# Fitting a minibinder to the helical face of FlgN

FlgN from Proteinivorax presents a long face built from neighboring helices. Hydrophobic side chains run down its middle, with an aromatic cluster toward one end and several glutamates along the edges. A 73-residue minibinder covers this surface with two helices and a trailing loop.

Target sequence: MRKSSILDELSELEDKRLKLYKKMLEISHRQLEYVDSGQFKHFYQSIEQKGEIIGEIEKNNKQWKKVCAAGKVNSFADISQVLNKEENNSWLERAQEIVMAIKEIEHLQVNIEELFVKEHKQYLDGVGKAYFGREVLKGYKRGMAVPVKPSPRFVDEDS

Starting binder: MDEEEEAEYKSLRKTLKKAKEAVEKALKEIEEDDDDDDEDKEEELIPAIVLFLRAVRNVLRLQLKVLIMQPNN

Co-folded model of the target and the binder:
């Protein structure tokens, strides 16, 4: 078993993971802008993009576990022991960037949700349930006008 | 991640999938037809979006645990 090949694979997975969270952070910033400016069609489309990125992160996590099993990596200490000081610092910096991005996305999620709920309270009054389904939505008030211009070529290419 | 957290993660994944499907369905119906009777479509979409947003927060919390393999303690 070659340790350097395992470490290269884990490093590539970490780089990909960082890019995915940065992309999610960008989408989250746009979502707040869309909700704040009433561009709800764009906001709805961004939901699909975010779900796709979450799926890619989950694929990354599965591959991470496979590579760790193949390399008998059970902890960060197993990685840290074979890296020099500069490599350890670089690895930790990327991990810290990922953690910071996640925390920032979480803060944005709170703000997005609060503003979205505030803007759509009439559709949510009387629902009383924490899940969705047709039976809870029938007969409610007219919706607000949404911008009609759909995102041009949206969708697809997931997975 | 222990077994309870794994089950929570799977449940959140189902919630995200359902919310994503509801968004896709509603967007498709809005683009397809009808002049401007979009009230039913938004009534269906808005709770799904709220559920999605809340599920994302919880997924991020669990993903953070996965990313921290074994820091010092």
């Amino acid at each position: 078993m070659r340790k350097s090949s395992i470490l290269d694979e884990l490093s590539e997975l970490e780089d990909k993971r960082l890019k995915l969270y940065k992309k999610m952070l960008e989408i989250s910033h746009r979502q707040l802008e869309y909700v704040d400016s009433g561009q709800f069609k764009h906001f709805y489309q961004s939901i699909e993009q975010k779900g796709e990125i979450i799926g890619e992160i989950e694929k990354n996590n599965k591959q991470w576990k496979k590579v760790c099993a193949a390399g008998k990596v059970n902890s960060f200490a197993d990685i840290s022991q074979v890296l020099n000081k500069e490599e350890n610092n670089s690895w930790l910096e990327r991990a810290q960037e990922i953690v910071m991005a996640i925390k920032e996305i979480e803060h944005l999620q709170v703000n997005i949700e609060e503003l979205f709920v505030k803007e759509h309270k009439q559709y949510l009054d009387g629902v009383g349930k924490a899940y969705f389904g047709r039976e809870v939505l029938k007969g409610y008030k007219r919706g607000m006008a949404v911008p009609v211009k759909p995102s041009p070529r949206f969708v697809d290419e997931d997975s | 991640m222990d077994e309870e957290e794994e089950a929570e993660y799977k449940s959140l994944r189902k919630t995200l999938k359902k919310a994503k499907e509801a968004v896709e369905k509603a967007l498709k119906e809005i683009e397809e037809d009808d002049d401007d009777d979009d009230e039913d479509k938004e009534e269906e979409l808005i709770p799904a979006i709220v559920l999605f947003l809340r599920a994302v927060r919880n997924v991020l919390r669990l993903q953070l645990k996965v990313l921290i393999m074994q820091p010092n303690n």

The binder's second helix lays I46, I49, F52, L53, V56 and L60 along the hydrophobic strip, while its first helix follows the edge bearing target E48 and E58. All structures and binding outcomes here are computed rather than measured. Each trial mutates the best design so far, called the parent, and only a predicted improvement is carried forward.

## Along the hydrophobic strip

Trial 1 is D38W/E42L/L53S, which, per the model, probably leaves recognition of the target intact. Binder S53 gives up leucine's packing against target F43 and I112 but still hydrogen bonds to Q109. Binder L42 trades a hydrogen bond with target Y123 for contact with H120, and position 38 has no regular partner. The binder shifts and its first helix finds new polar contacts, which may offset the losses.

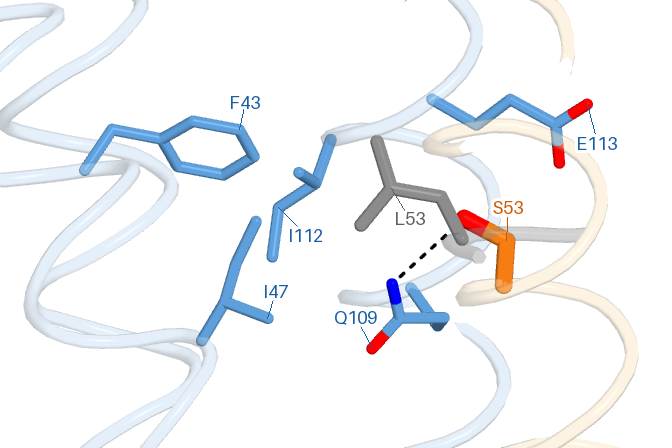
L53S beside target F43, Q109, I112 and E113, with the old side chain in gray, the new one in orange and target residues in blue. Each close-up shows one of several predicted models, with close polar atoms joined by dashes; only those that persist from model to model count as bonds in the text.

Judged against the parent, D38G/E44Y/L45Y in trial 2 confers no predicted change in binding. Binder L45 rests against target Y44, whereas none of the new residues holds a steady contact. An aromatic ring offers plenty of surface to bury, but neither new tyrosine appears to find a place for it.

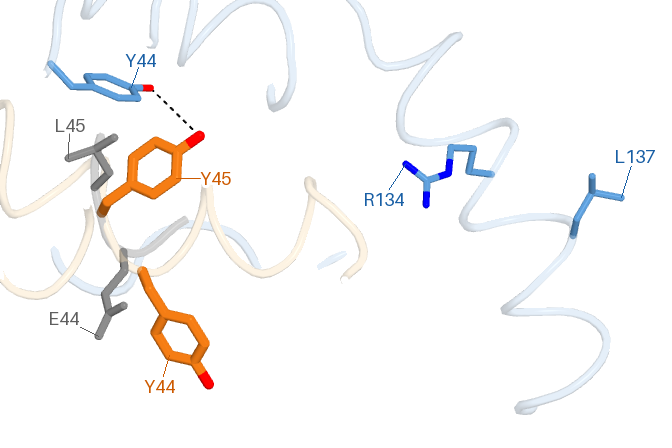
Binder mutations E44Y and L45Y, with target Y44, R134 and L137.

Trial 3, V50I, is probably a neutral change in the model. Binder I50 touches the same target residues as valine, F116 and V117, so its extra carbon reaches no new partner. The starting design remains the parent.

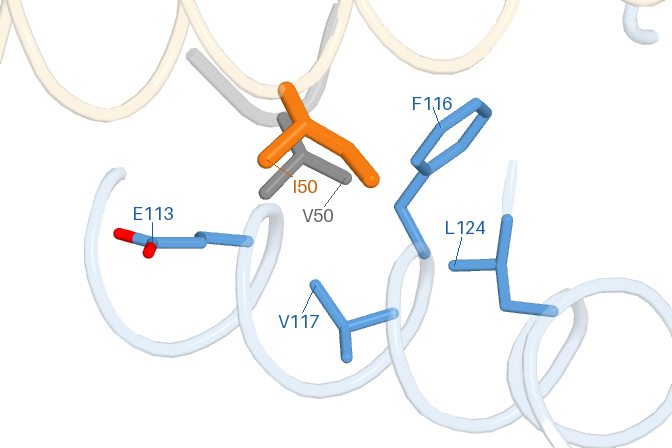
V50I with target E113, F116, V117 and L124.

The V23L/E44Y/L67W variant of trial 4 is predicted to be just as able to bind the target. Binder L23 keeps valine's contact with target I47, and binder position 44 stays free. The tryptophan in the binder's loop reaches beyond target R17 to E14, W64, A95 and I98, and hydrogen bonds to the A95 backbone. The contacts do not explain why this wider footprint brings no gain.

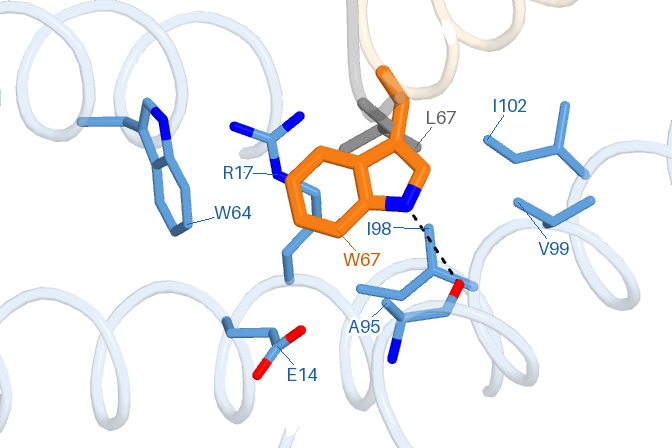
L67W among target E14, R17, W64, A95 and I98.

## The edges at target E106 and E48

When introduced in trial 5, E43R/I46V/L64K improves predicted binding. Binder K64 preserves leucine's packing against target V99 and I102, adds K103, and forms a salt bridge with E106. Lysine suits such a border because its hydrocarbon stem can cover nonpolar surface while its tip reaches an acid. Binder R43 loses contact with target Y123, as does the shorter V46. The salt bridge is a plausible source of the gain, though it is not tested alone. All three mutations enter the parent.

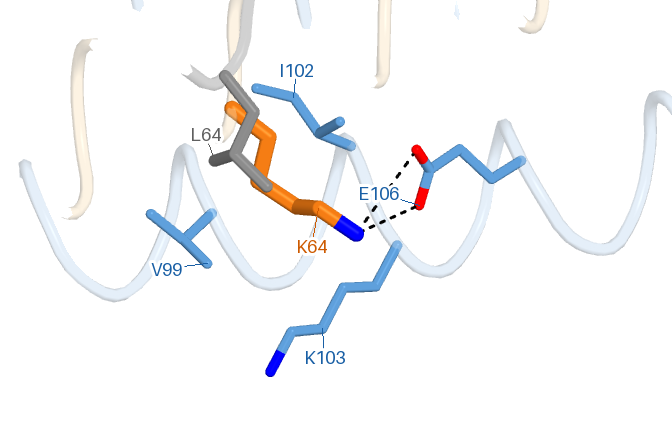
L64K with target V99, I102, K103 and E106.

For K20R/K64D, trial 6, the model expects binding to fall. Binder R20 gains a salt bridge with target E48, but binder D64 loses the one with target E106 and only grazes V99 and I102. A short, acidic side chain seems poorly suited to that spot, although the arginine may share the blame. The parent keeps both lysines.

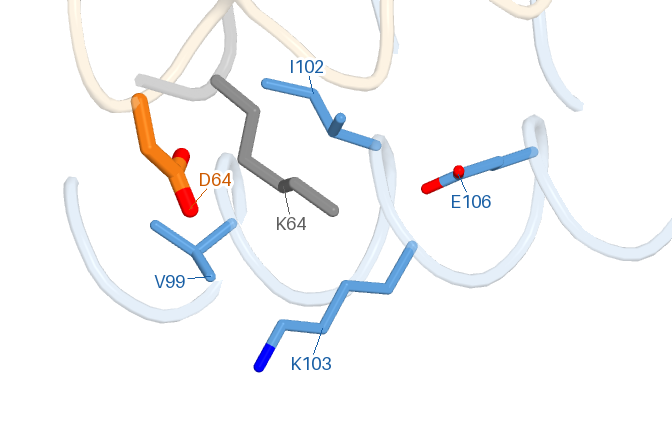
K64D with target V99, I102, K103 and E106.

Trial 7 brings K20E/E24K, which, per the model, probably enhances recognition of the target. In the parent, binder E24 is an acid next to another acid, target E48. Lysine puts the opposite charge there, while binder position 20, now glutamate, moves from target E48 to G51. Relief of repulsion is a likely explanation, but the mutations cannot be credited separately. Both are carried forward.

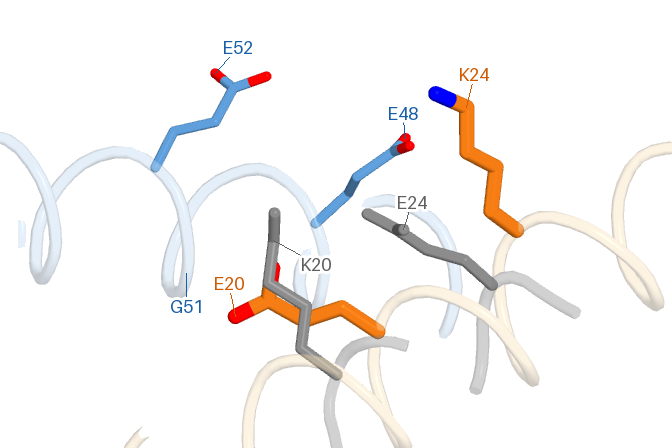
K20E and E24K with target E48, G51 and E52.

## Around the core and the binder's loop

Compared with this new parent, E44L/L60M/M69I in trial 8 makes no difference to modelled binding. Binder M60 holds on to target Y21, I102 and I105 but lets go of M24 and E106. In the loop, binder I69 keeps target W64, F76 and A95 while losing W91, and binder position 44 still has no partner. These hydrophobic replacements apparently preserve enough packing.

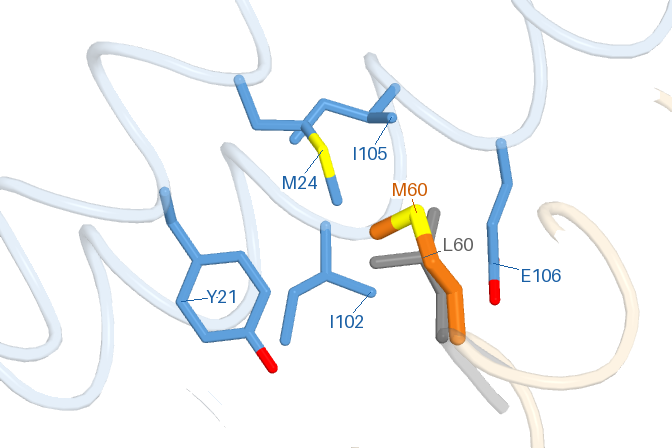
L60M among target Y21, M24, I102, I105 and E106.

E20T, in trial 9, is computed to be probably neutral. Binder T20 leans on target E48 instead of G51. Since the negative charge here seems dispensable, K24 looks the likelier source of the gain in trial 7. The parent retains E20.

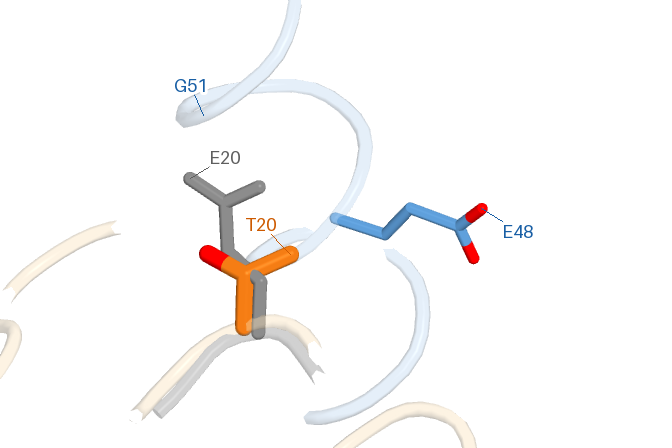
E20T with target E48 and G51.

In trial 10, the D40E/I68E variant is expected to bind as well as the parent. Binder position 40 has no lasting contact with either side chain. Glutamate at binder position 68 abandons isoleucine's packing on target W64 and S75, while binder P71 settles against target F76, perhaps in compensation.

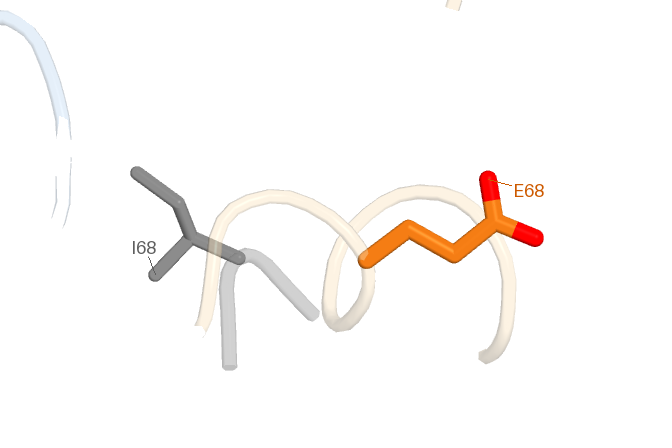
I68E, with the old binder laid onto the new pose and no target residue near enough to draw.

## The second helix and its flanks

Introduced alone in trial 11, R61N impairs predicted binding. Both arginine and asparagine at this binder position only brush target E106, so direct contacts do not explain the drop. One possibility is that arginine's charge attracts the acidic edge from a distance. Another is that asparagine, a poor helix former, unsettles the second helix. R61 stays.

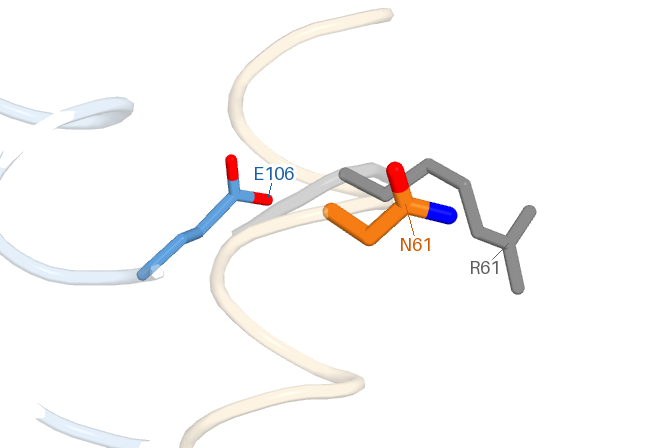
R61N with target E106.

For R54E in trial 12, the model expects binding to hold. The mutation replaces a salt bridge to target E113 with a pair of nearby negative charges, which would ordinarily be unfavorable. This bridge evidently matters little to the prediction, and the contacts do not show why.

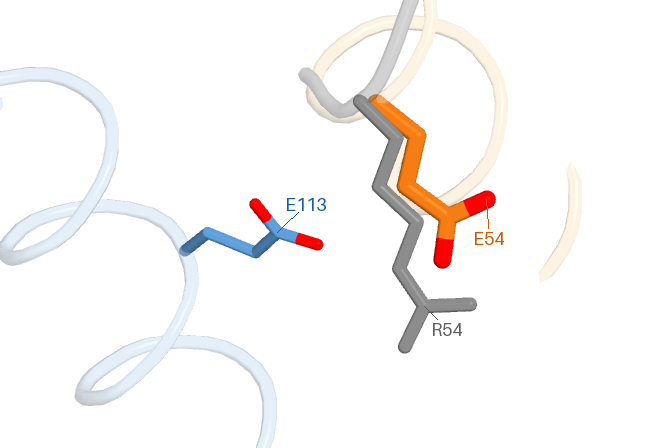
R54E with target E113.

According to the model, I49L in trial 13 probably leaves recognition intact. Binder L49 stays against target Y44 and F116 and exchanges F43 for I47. This aromatic cluster seems to accept either branching pattern in a hydrophobic side chain of the same size.

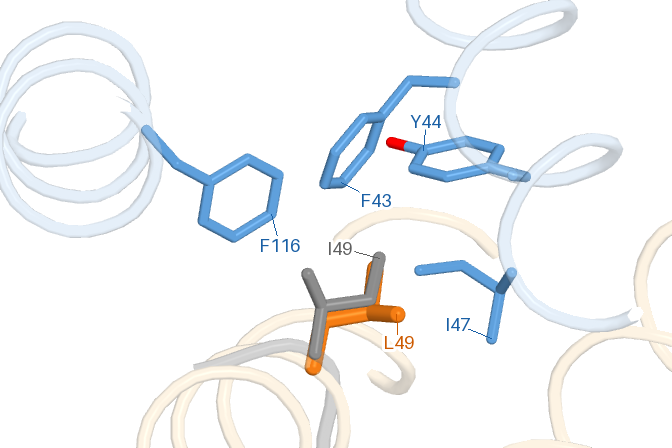
I49L among target F43, Y44, I47 and F116.

Set against the parent, I68Q in trial 14 confers no change in computed binding. The binder's glutamine lies on target V99 instead of W64 and S75, and binder P71 picks up the S75 contact. Together with I68E, this suggests a loop that can rest in several comparable ways. The parent is still the design from trial 7.

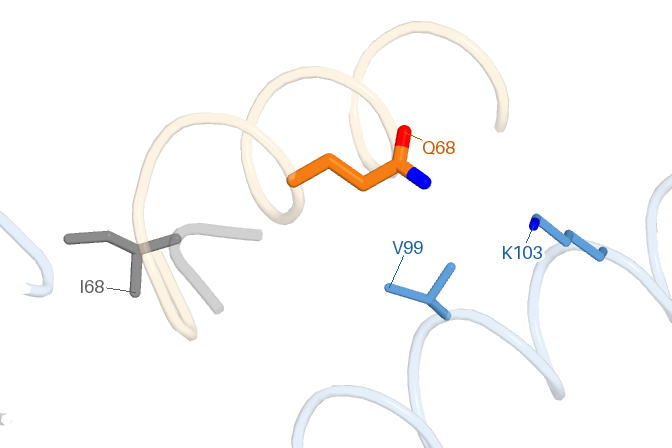
I68Q with target V99 and K103, the old binder laid onto the new pose.

## The first helix near target E58

Trial 15, Y9K/L51M, probably gives a worse binder in the model. Binder Y9 lies against target E58, whereas K9 sits near the like charge of target K65. The salt bridge from binder R13 to target E58 also disappears. Binder position 51 loses only a glancing contact with target Y131, so the disturbance around position 9 is the likelier cause.

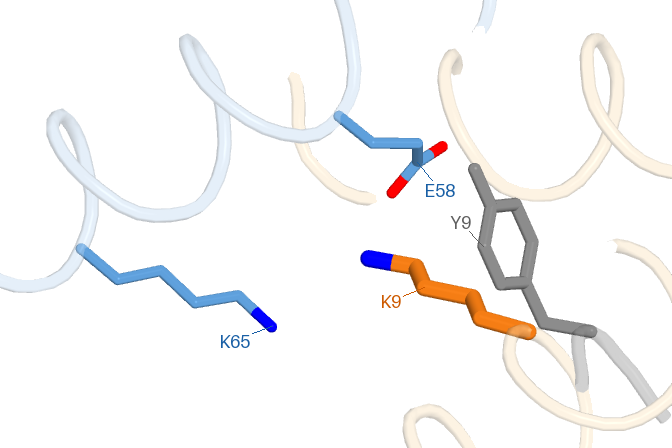
Y9K with target E58 and K65.

The Y9H/L27T/R61N variant of trial 16 is predicted to be less able to bind. Binder H9 keeps contact with target E58 and adds a hydrogen bond, while binder T27 touches target Y44 in place of Q45. The set includes R61N, already unfavorable alone, so the other mutations need not be harmful. The parent is unchanged.

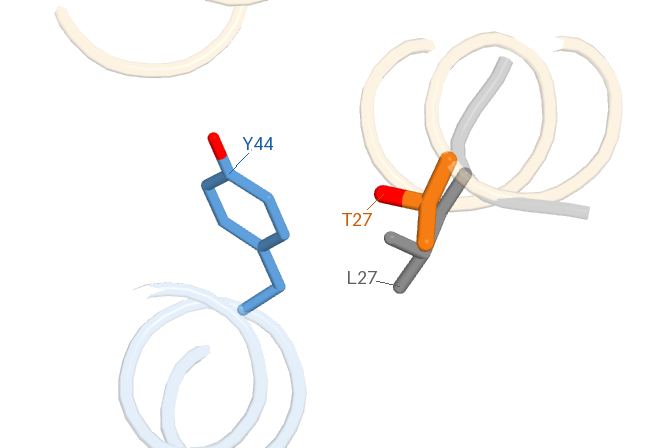
L27T with target Y44, the old binder laid onto the new pose.

## The middle of the second helix

When introduced in trial 17, A48I improves predicted binding and joins the parent. Binder A48 only skims target Y131, and I48 has no steady contact at all. Elsewhere, binder R43 meets target L124, binder V50 moves from target F116 to E113, and binder R57 loses its salt bridge with target E113. The benefit may be indirect, since these contacts do not clearly account for it.

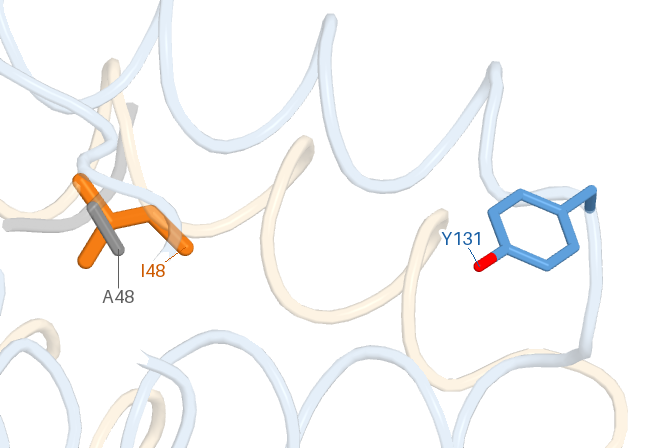
A48I with target Y131.

For D37E/V56W in trial 18, the model expects binding to fall sharply. Binder position 37 makes no regular contact before or after, which points toward position 56. There valine fits against target I54 and Q109, and tryptophan also reaches M24, K50 and I105. The binder shifts, and its E6, L16 and E20 lose their respective contacts with target K65, I54 and G51. The large ring probably acts as a wedge that displaces the first helix. Neither mutation is kept.

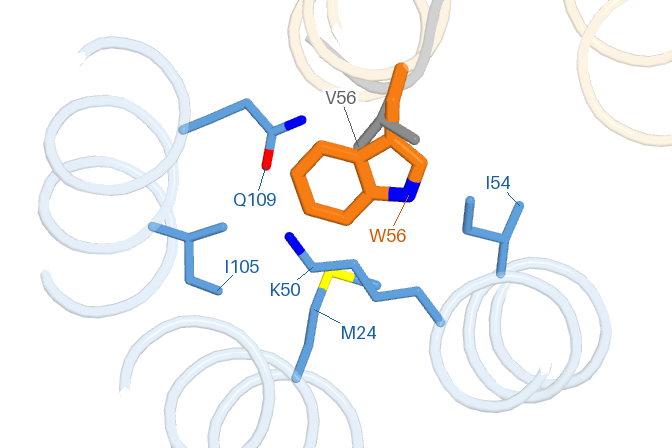
V56W among target M24, K50, I54, I105 and Q109, the old binder laid onto the new pose.

Per the model, R57S in trial 19 probably preserves recognition of the target. Binder R57 stretches across target E106, Q109 and V110, while serine scarcely reaches E106 and Q109. The arginine's packing appears dispensable, but with no gain the parent stands.

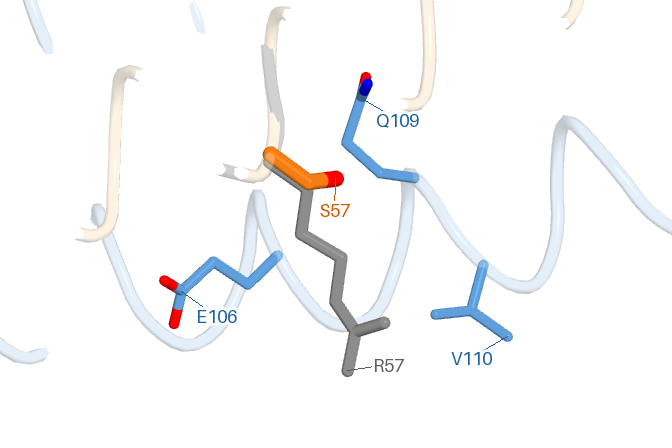
R57S with target E106, Q109 and V110.

## The whole interface

The best design is the one from trial 17, carrying K20E/E24K/E43R/I46V/A48I/L64K. It is predicted to bind far better than the start, and its interface is modelled with confidence, including a salt bridge between binder K24 and target E48.

Final binder: MDEEEEAEYKSLRKTLKKAEEAVKKALKEIEEDDDDDDEDKERELVPIIVLFLRAVRNVLRLQKKVLIMQPNN

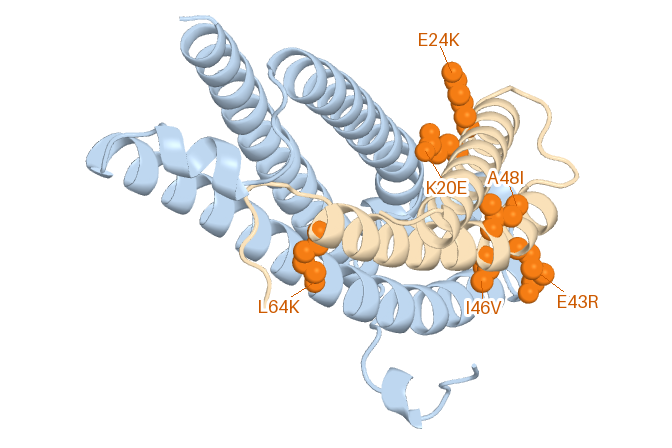
The final complex, with the target in pale blue, the binder in pale orange and side chains that differ from the start as orange spheres.

The predictions favor a hydrophobic core that fits without crowding. Binder V46 and I49 cover the target's aromatic cluster, F52, L53 and V56 occupy the middle, and L60 sits among target Y21, M24, I102 and I105. Binder L16, V23 and L27 support them from the first helix. Similar hydrophobic residues are tolerated at binder positions 49, 50 and 60, while position 56 is probably best kept small.

Along the edges, the favored designs put lysine at binder positions 24 and 64, opposite target E48 and E106, and retain binder Y9 and R13 beside target E58. The model also prefers isoleucine over alanine at binder position 48 and arginine over asparagine at 61, despite little direct contact. Binder positions 54, 57 and 68 are more forgiving.

The predictions argue against asparagine at binder position 61 and, less certainly because other mutations accompany them, tryptophan at 56, an acid at 24 or 64, and lysine at 9. On this surface, they tend to favor matching charges at target E48 and E106 over adding bulk to reach more of the target.